Biochemist: This site on the Sporomusaceae 3'-5' exonuclease mixes acidic, basic and hydrophobic side chains. How does a binder cover such a surface without burying charges that have no partner?

The target sequence is: MEFVAIDFETANRDASSACALGLAIVKGGKITAKHHWLIRPPQDYFRADFTDIHGITAAAVRNCPSFKEIWPEVKPFLEGACLVAHNARFDRSVLQASLEHYGLALPAKSFFVCTLELSRHTWKLPKNNLAAVANYLDLPLQHHQAESDALACAGILLRAADYWQCTSIEGLIDKTGLRRIL

The starting design, a 94-residue minibinder, is: QLLLSDDDDEEMEELYRVYKNNPPEYLALIKRRLKLYRRMIRSGRLSEEQRRRAARLFAATFFLFRKLRKYYDDDDEEMEEFEEDAEEFRRAQQ

The predicted pose of the binder on its target:
Amino acid sequence: MEFVAIDFETANRDASSACALGLAIVKGGKITAKHHWLIRPPQDYFRADFTDIHGITAAAVRNCPSFKEIWPEVKPFLEGACLVAHNARFDRSVLQASLEHYGLALPAKSFFVCTLELSRHTWKLPKNNLAAVANYLDLPLQHHQAESDALACAGILLRAADYWQCTSIEGLIDKTGLRRIL
Amino acid sequence: QLLLSDDDDEEMEELYRVYKNNPPEYLALIKRRLKLYRRMIRSGRLSEEQRRRAARLFAATFFLFRKLRKYYDDDDEEMEEFEEDAEEFRRAQQ
């Protein structure tokens, strides 16, 4: 079981407004590394509803690198990877918009899978938001911190793989009908 | 035309302040707005400039909806339709 769990936080309704990125690297069915970046978005406009969620302010990221500046460090983790996120179309849209904004190429041969969709197919919970699923599975979560959220996503996928008795992403997709999001 | 104004972001922040303690109602309002933009874009009655603006407002509003769904989750049969709309409207602007 090999994948990269990913979580973005954003400043506003512009998909390119990433202000934090967290990764959890999974190899051999175990989390082997974790990474976190604070990011200066293209604009210093932060919406109150977004800051209420993640606690990041314009001041906190004013002197942080931009997405373009961190990309050489980030890109190798994403090339050819199965990217795992909770409501993955959100994180796919942030990645896509950020790359487009800075004129950067998409990682080759990567795709997303969604732990929100996976949890709906697996445990039949009344709510499948990140906190609800992590709490049900007794996974640690420092809510709305990108590294912690990425770690929780990794845990959700690994617990679902155990539930379905799968040892690979491909097997999990085949058993659950989980979509590959390109 | 009020729904196509450049101050839409201020209006959405005001709705957040009013409904932040009622996430289901807040999400329902966002969905009504997405449906309104869809109708306007597909009506054939907008100028090209108005259509591009409506498509941008749809994209920003749907981005907000995606983000909030991650945290508040709404069991939403219309999600796939909105995803198809977002992709369609994005392609039309390229």

Structural biologist: Each step tests a few edits against the parent, the best design so far. All the structures and binding outcomes here are computed, and none is measured.

Biochemist: What do M79Y and E80D do?

Structural biologist: Predicted affinity rises, and both edits enter the parent. In binder helix 4, M79 has no stable contact, whereas tyrosine hydrogen-bonds to target N87. The shorter D80 gives up a salt bridge to target R179. The tyrosine seems the likelier contributor, though this step doesn't separate them.

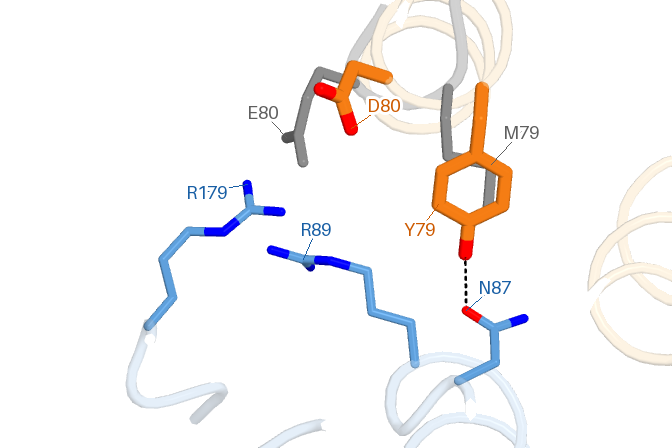
E80D and M79Y near target N87, R89 and R179, with old side chains gray, new ones orange and target residues blue. The close-ups each come from a single predicted structure, whose polar contacts are dashed; the description keeps to bonds found in a majority of the models.

Biochemist: What about D9E and K67F?

Structural biologist: Predicted affinity rises again, so both are kept. On helix 3, K67 pairs with target E9 and lies against target F50 and F90. Phenylalanine forfeits the salt bridge but keeps both aromatic neighbours and adds target I53 and H54, suggesting that this pocket suits a nonpolar ring. On helix 1, the binder's E9 preserves aspartate's salt bridges to target R13 and R47.

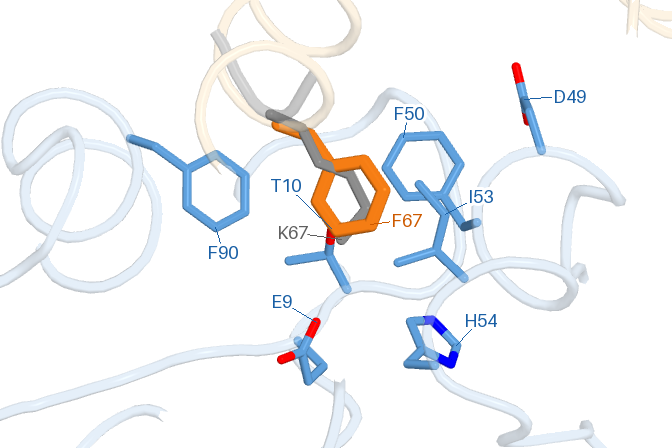
K67F among target E9, F50, I53, H54 and F90.

Biochemist: And F67W with Y79L?

Structural biologist: Predicted affinity falls, and the parent stays. Tryptophan retains target F50, I53 and F90 but loses H54, perhaps because its larger ring sits differently. Leucine cannot make tyrosine's hydrogen bond to target N87, and binder R69 loses its own bond to that residue. Either edit could be responsible.

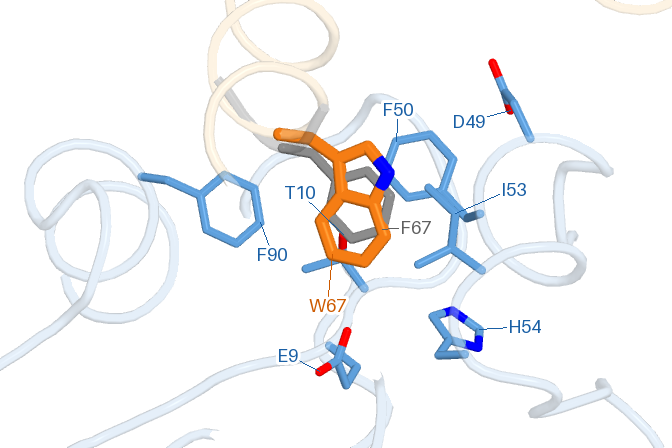
F67W beside target F50, I53, H54 and F90.

Biochemist: How do R66I, F67E and D76Y fare?

Structural biologist: They bring a steep fall in predicted affinity and are dropped. Glutamate at 67 puts a negative charge near target E9 and against two phenylalanines, where repulsion and loss of water are probably costly. Binder position 66 also loses a backbone hydrogen bond with target N87, and Y76, on helix 4, cannot keep aspartate's salt bridge to target R120.

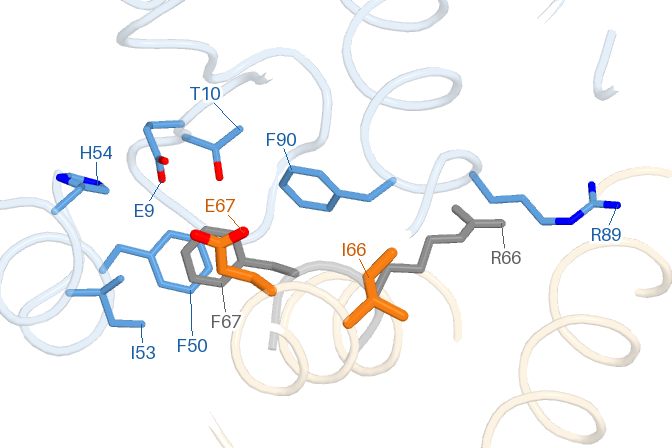
F67E and R66I with target E9, F50, R89 and F90.

Biochemist: What happens with Y16K, A60N and R69Y?

Structural biologist: Predicted affinity falls far below the parent's. Y16 on helix 1 rests on target A48, D49 and D52 and hydrogen-bonds to D52. Lysine finds no lasting partner despite those acids, and binder E9 loses both its salt bridges. On helix 3, Y69 exchanges a hydrogen bond to target N87 for one to R120, while N60 still touches target R13. The blame can't be assigned to one edit.

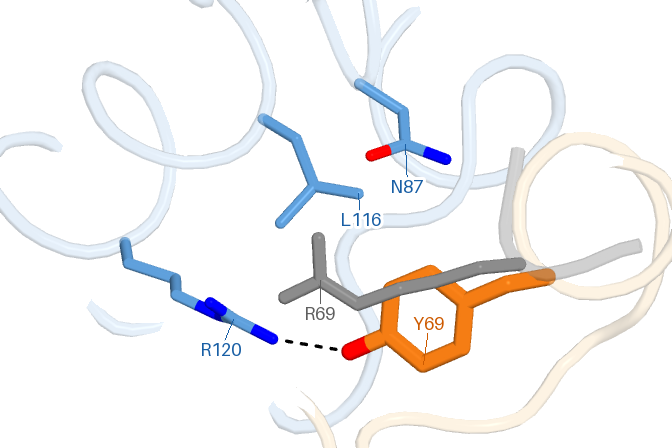
R69Y near target N87, L116 and R120.

Biochemist: And A60K together with R66Q?

Structural biologist: Predicted affinity hardly moves, so the parent stands. K60 lies against target R13 as alanine does, though it brings a like charge close. Q66 keeps the backbone hydrogen bond with target N87 and the contact with F90, which suggests that arginine's charge is dispensable there.

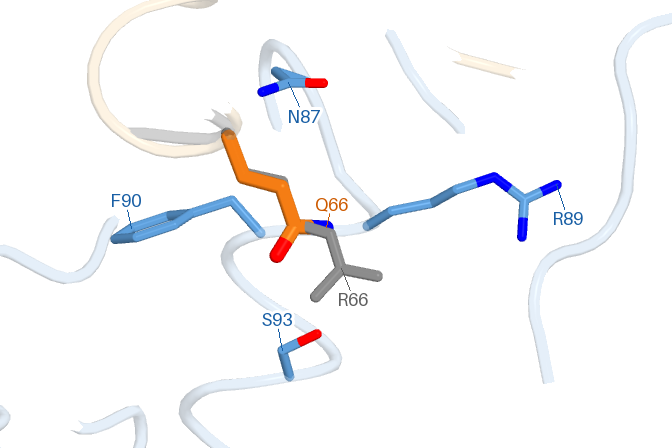
R66Q beside target N87, R89, F90 and S93.

Biochemist: What do N22D, A60R and L68I give?

Structural biologist: Predicted affinity stays about level, and none is kept. R60 forms a salt bridge with target D14 but sits near the positive R13, so the effects may cancel. Binder loop position 22 has no regular contact in either form, and position 68 on helix 3 loses only a glancing touch on target I53.

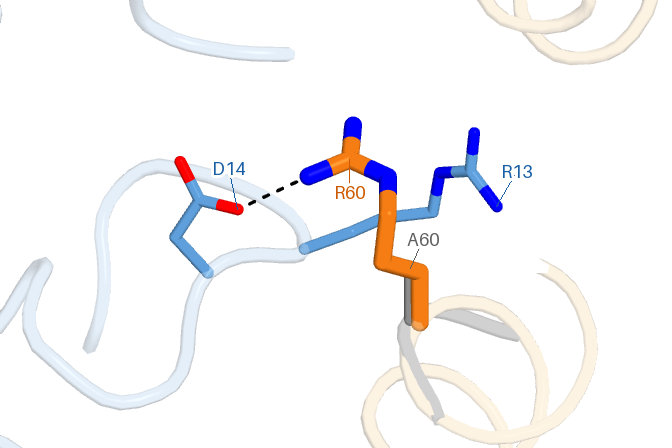
A60R next to target R13 and D14.

Biochemist: Suppose the binder takes E9D, R66Q and Y79E.

Structural biologist: Then predicted affinity falls, and the parent is retained. Binder D9 still pairs with target R13 and R47 but lacks the hydrogen bond to Y45. E79 only grazes target N87, where tyrosine makes a hydrogen bond. Q66 keeps its main contacts and appears in an earlier neutral pair, so I suspect the other two edits.

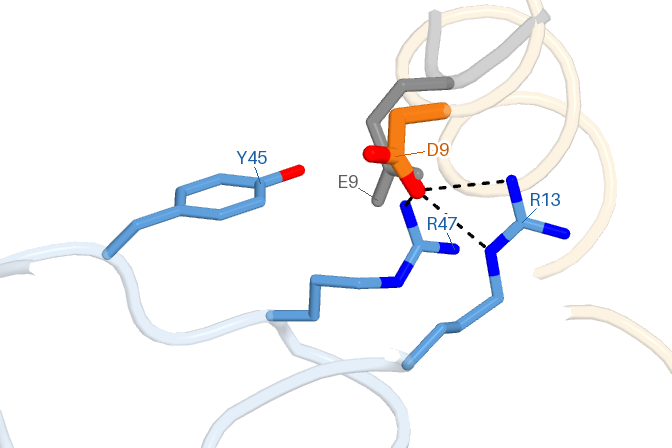
Binder E9D with target R13, Y45 and R47.

Biochemist: How about F63A and R66Y?

Structural biologist: Predicted affinity falls sharply, so neither stays. F63 on helix 3 nestles among target T10, R13, D14, A15, F50, F90 and V94, whereas alanine just brushes R13. Y66 makes hydrogen bonds to the backbone of target N87, R89 and F90, but these apparently cannot make up for an emptied pocket.

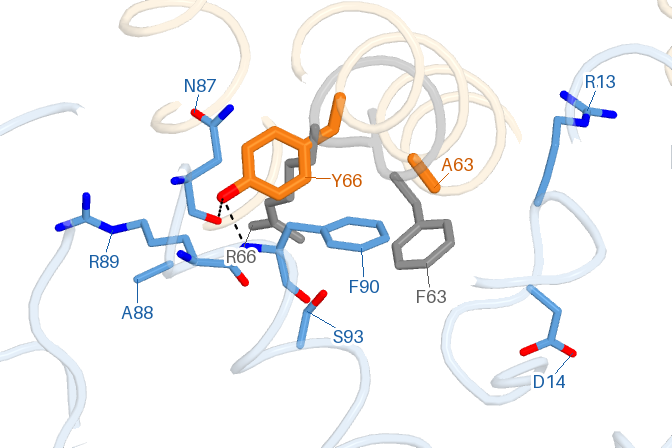
F63A and R66Y with target R13, D14, N87, R89 and F90.

Biochemist: What comes of A60Y and Y72W?

Structural biologist: There is no real change in predicted affinity, and the parent stays. Y60 touches target R13 just as alanine does, and W72, in the loop after helix 3, takes over tyrosine's contact with target I53. The extra bulk finds no new partner.

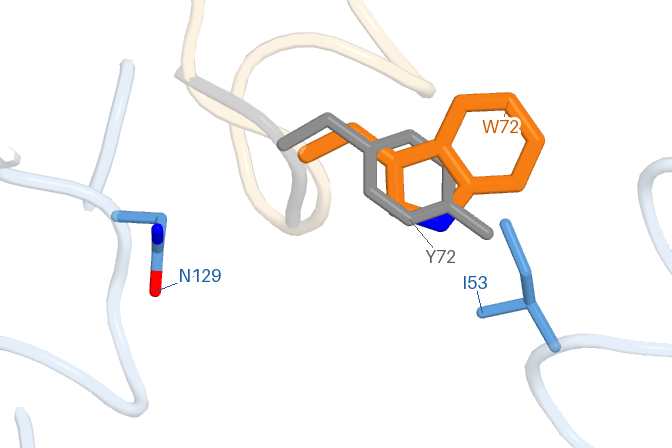
Y72W near target I53 and N129.

Biochemist: And M12D paired with F67W?

Structural biologist: Predicted affinity falls, and both are discarded. On helix 1, M12 lies against target R13 and has a backbone hydrogen bond with R47. Aspartate forms salt bridges to both, which looks favorable. But W67 again loses target H54, and its presence in two losing steps suggests that tryptophan fits less well than phenylalanine.

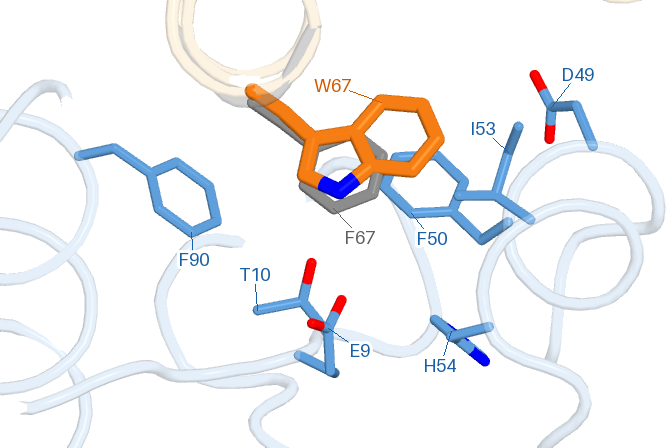
F67W among target E9, F50, I53, H54 and F90.

Biochemist: What follows from E9N and Y16E on the binder?

Structural biologist: A large fall in predicted affinity, leaving the parent in place. Neutral N9 loses the salt bridges to target R13 and R47 and the hydrogen bond to Y45. E16 scarcely reaches target A48, and its charge is probably unwelcome beside target D49 and D52. Helix 1 thus loses two attachments at once.

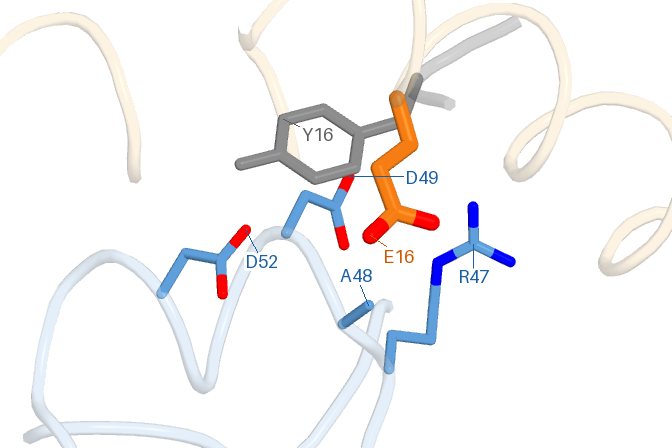
Y16E beside target R47, A48, D49 and D52.

Biochemist: Where do K70M and D80Q lead?

Structural biologist: Predicted affinity is essentially unchanged, and neither is adopted. K70 on helix 3 has salt bridges to target D7 and D91. Methionine loses them but lies against target H86, N87 and F90 and keeps the backbone bond with L130. Q80 loses a salt bridge to target R179. Perhaps the new packing compensates, or these ion pairs barely repay the cost of shedding water.

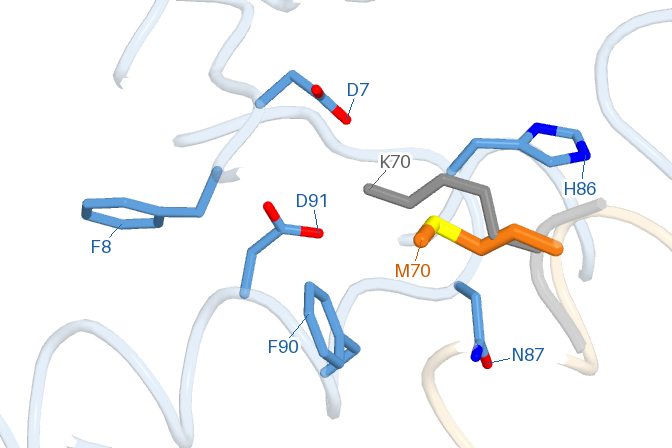
K70M with target D7, H86, N87, F90 and D91.

Biochemist: What about A60R, D74F and A92V?

Structural biologist: Predicted affinity rises, and all three join the parent. The contacts don't explain why. Neither loop position 74 nor helix 4 position 92 has a consistent target contact before or after. R60 rests on target R13 as alanine does, despite the like charge, and the same edit brings no gain in its earlier combination.

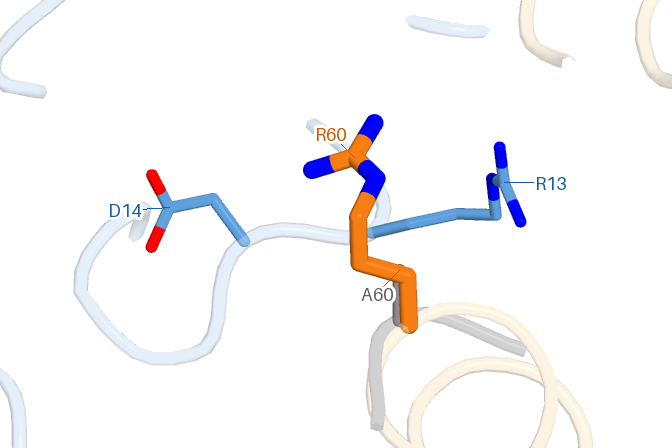
A60R beside target R13 and D14.

Biochemist: How do D8E, P23A and Y71N compare with that parent?

Structural biologist: Predicted affinity falls, so they are left out. Y71 on helix 3 hydrogen-bonds to target E9. The shorter asparagine bonds to target H144 instead, while still touching I53. Binder E8 keeps the loop's salt bridge to target R13, and position 23 on helix 2 makes no firm contact, so losing the tyrosine is a plausible but unproven cause.

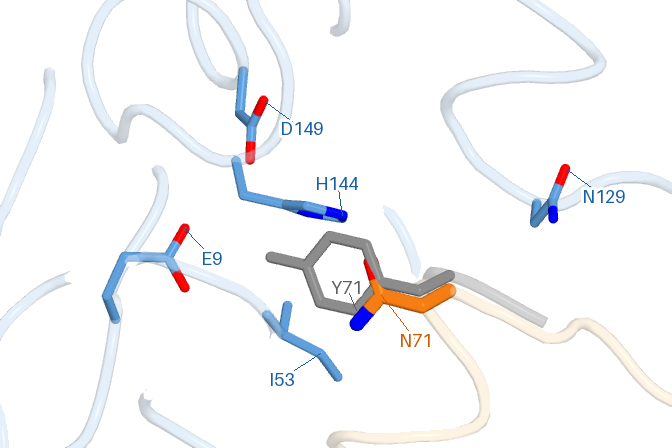
Y71N near target E9, I53 and H144.

Biochemist: And D8N, F67L and E83N?

Structural biologist: Predicted affinity falls a long way, and the parent holds. L67 touches target F50, I53 and F90 but misses H54, hinting that hydrophobicity alone is not enough. N8 reduces a salt bridge with target R13 to a hydrogen bond, which may also matter. N83 on helix 4 stays against target R89.

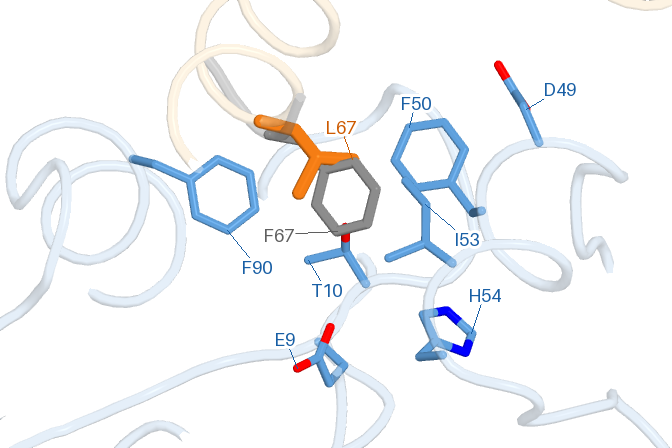
F67L among target F50, I53, H54 and F90.

Biochemist: Which design is best overall?

Structural biologist: The one carrying D9E, A60R, K67F, D74F, M79Y, E80D and A92V. Its predicted affinity is far above the starting design's, and its interface is modelled with confidence.

Its sequence is: QLLLSDDDEEEMEELYRVYKNNPPEYLALIKRRLKLYRRMIRSGRLSEEQRRRAARLFARTFFLFRFLRKYYDFDDEEYDEFEEDAEEFRRVQQ

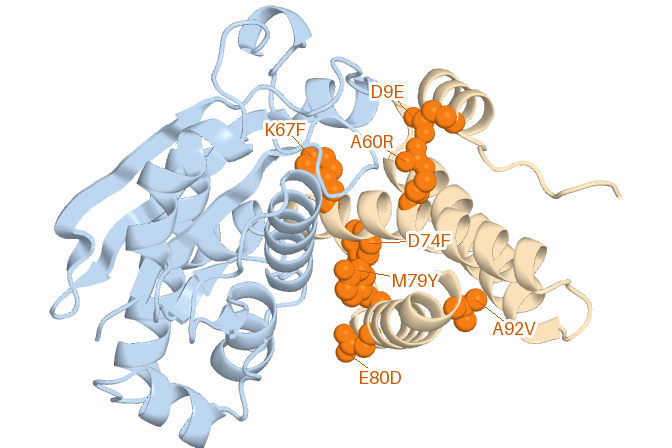
The whole final complex, with the target pale blue, the binder pale orange and side chains that differ from the start as orange spheres.

Biochemist: So what does this target want from a binder?

Structural biologist: The edits come in groups, so individual roles are inferred. The predictions favor two phenylalanines on helix 3: F63 against target T10, R13, F90 and V94, and F67 against target F50, I53, H54 and F90. Of the residues tried at 67, only phenylalanine engages H54.

Around that core, they favor acids at binder positions 8 and 9, facing the target's R13 and R47 patch. They also favor tyrosines at 16, 71 and 79, hydrogen-bonding to target D52, E9 and N87 respectively. Binder position 60 appears to accept varied side chains, and Q66, M70 and W72 seem tolerated.

The predictions argue against shrinking binder F63, putting a charge, leucine or tryptophan at 67, neutralizing those two acids, or replacing Y16 with a charged residue. An added salt bridge does not guarantee higher predicted affinity, especially when aromatic packing is disturbed along with it.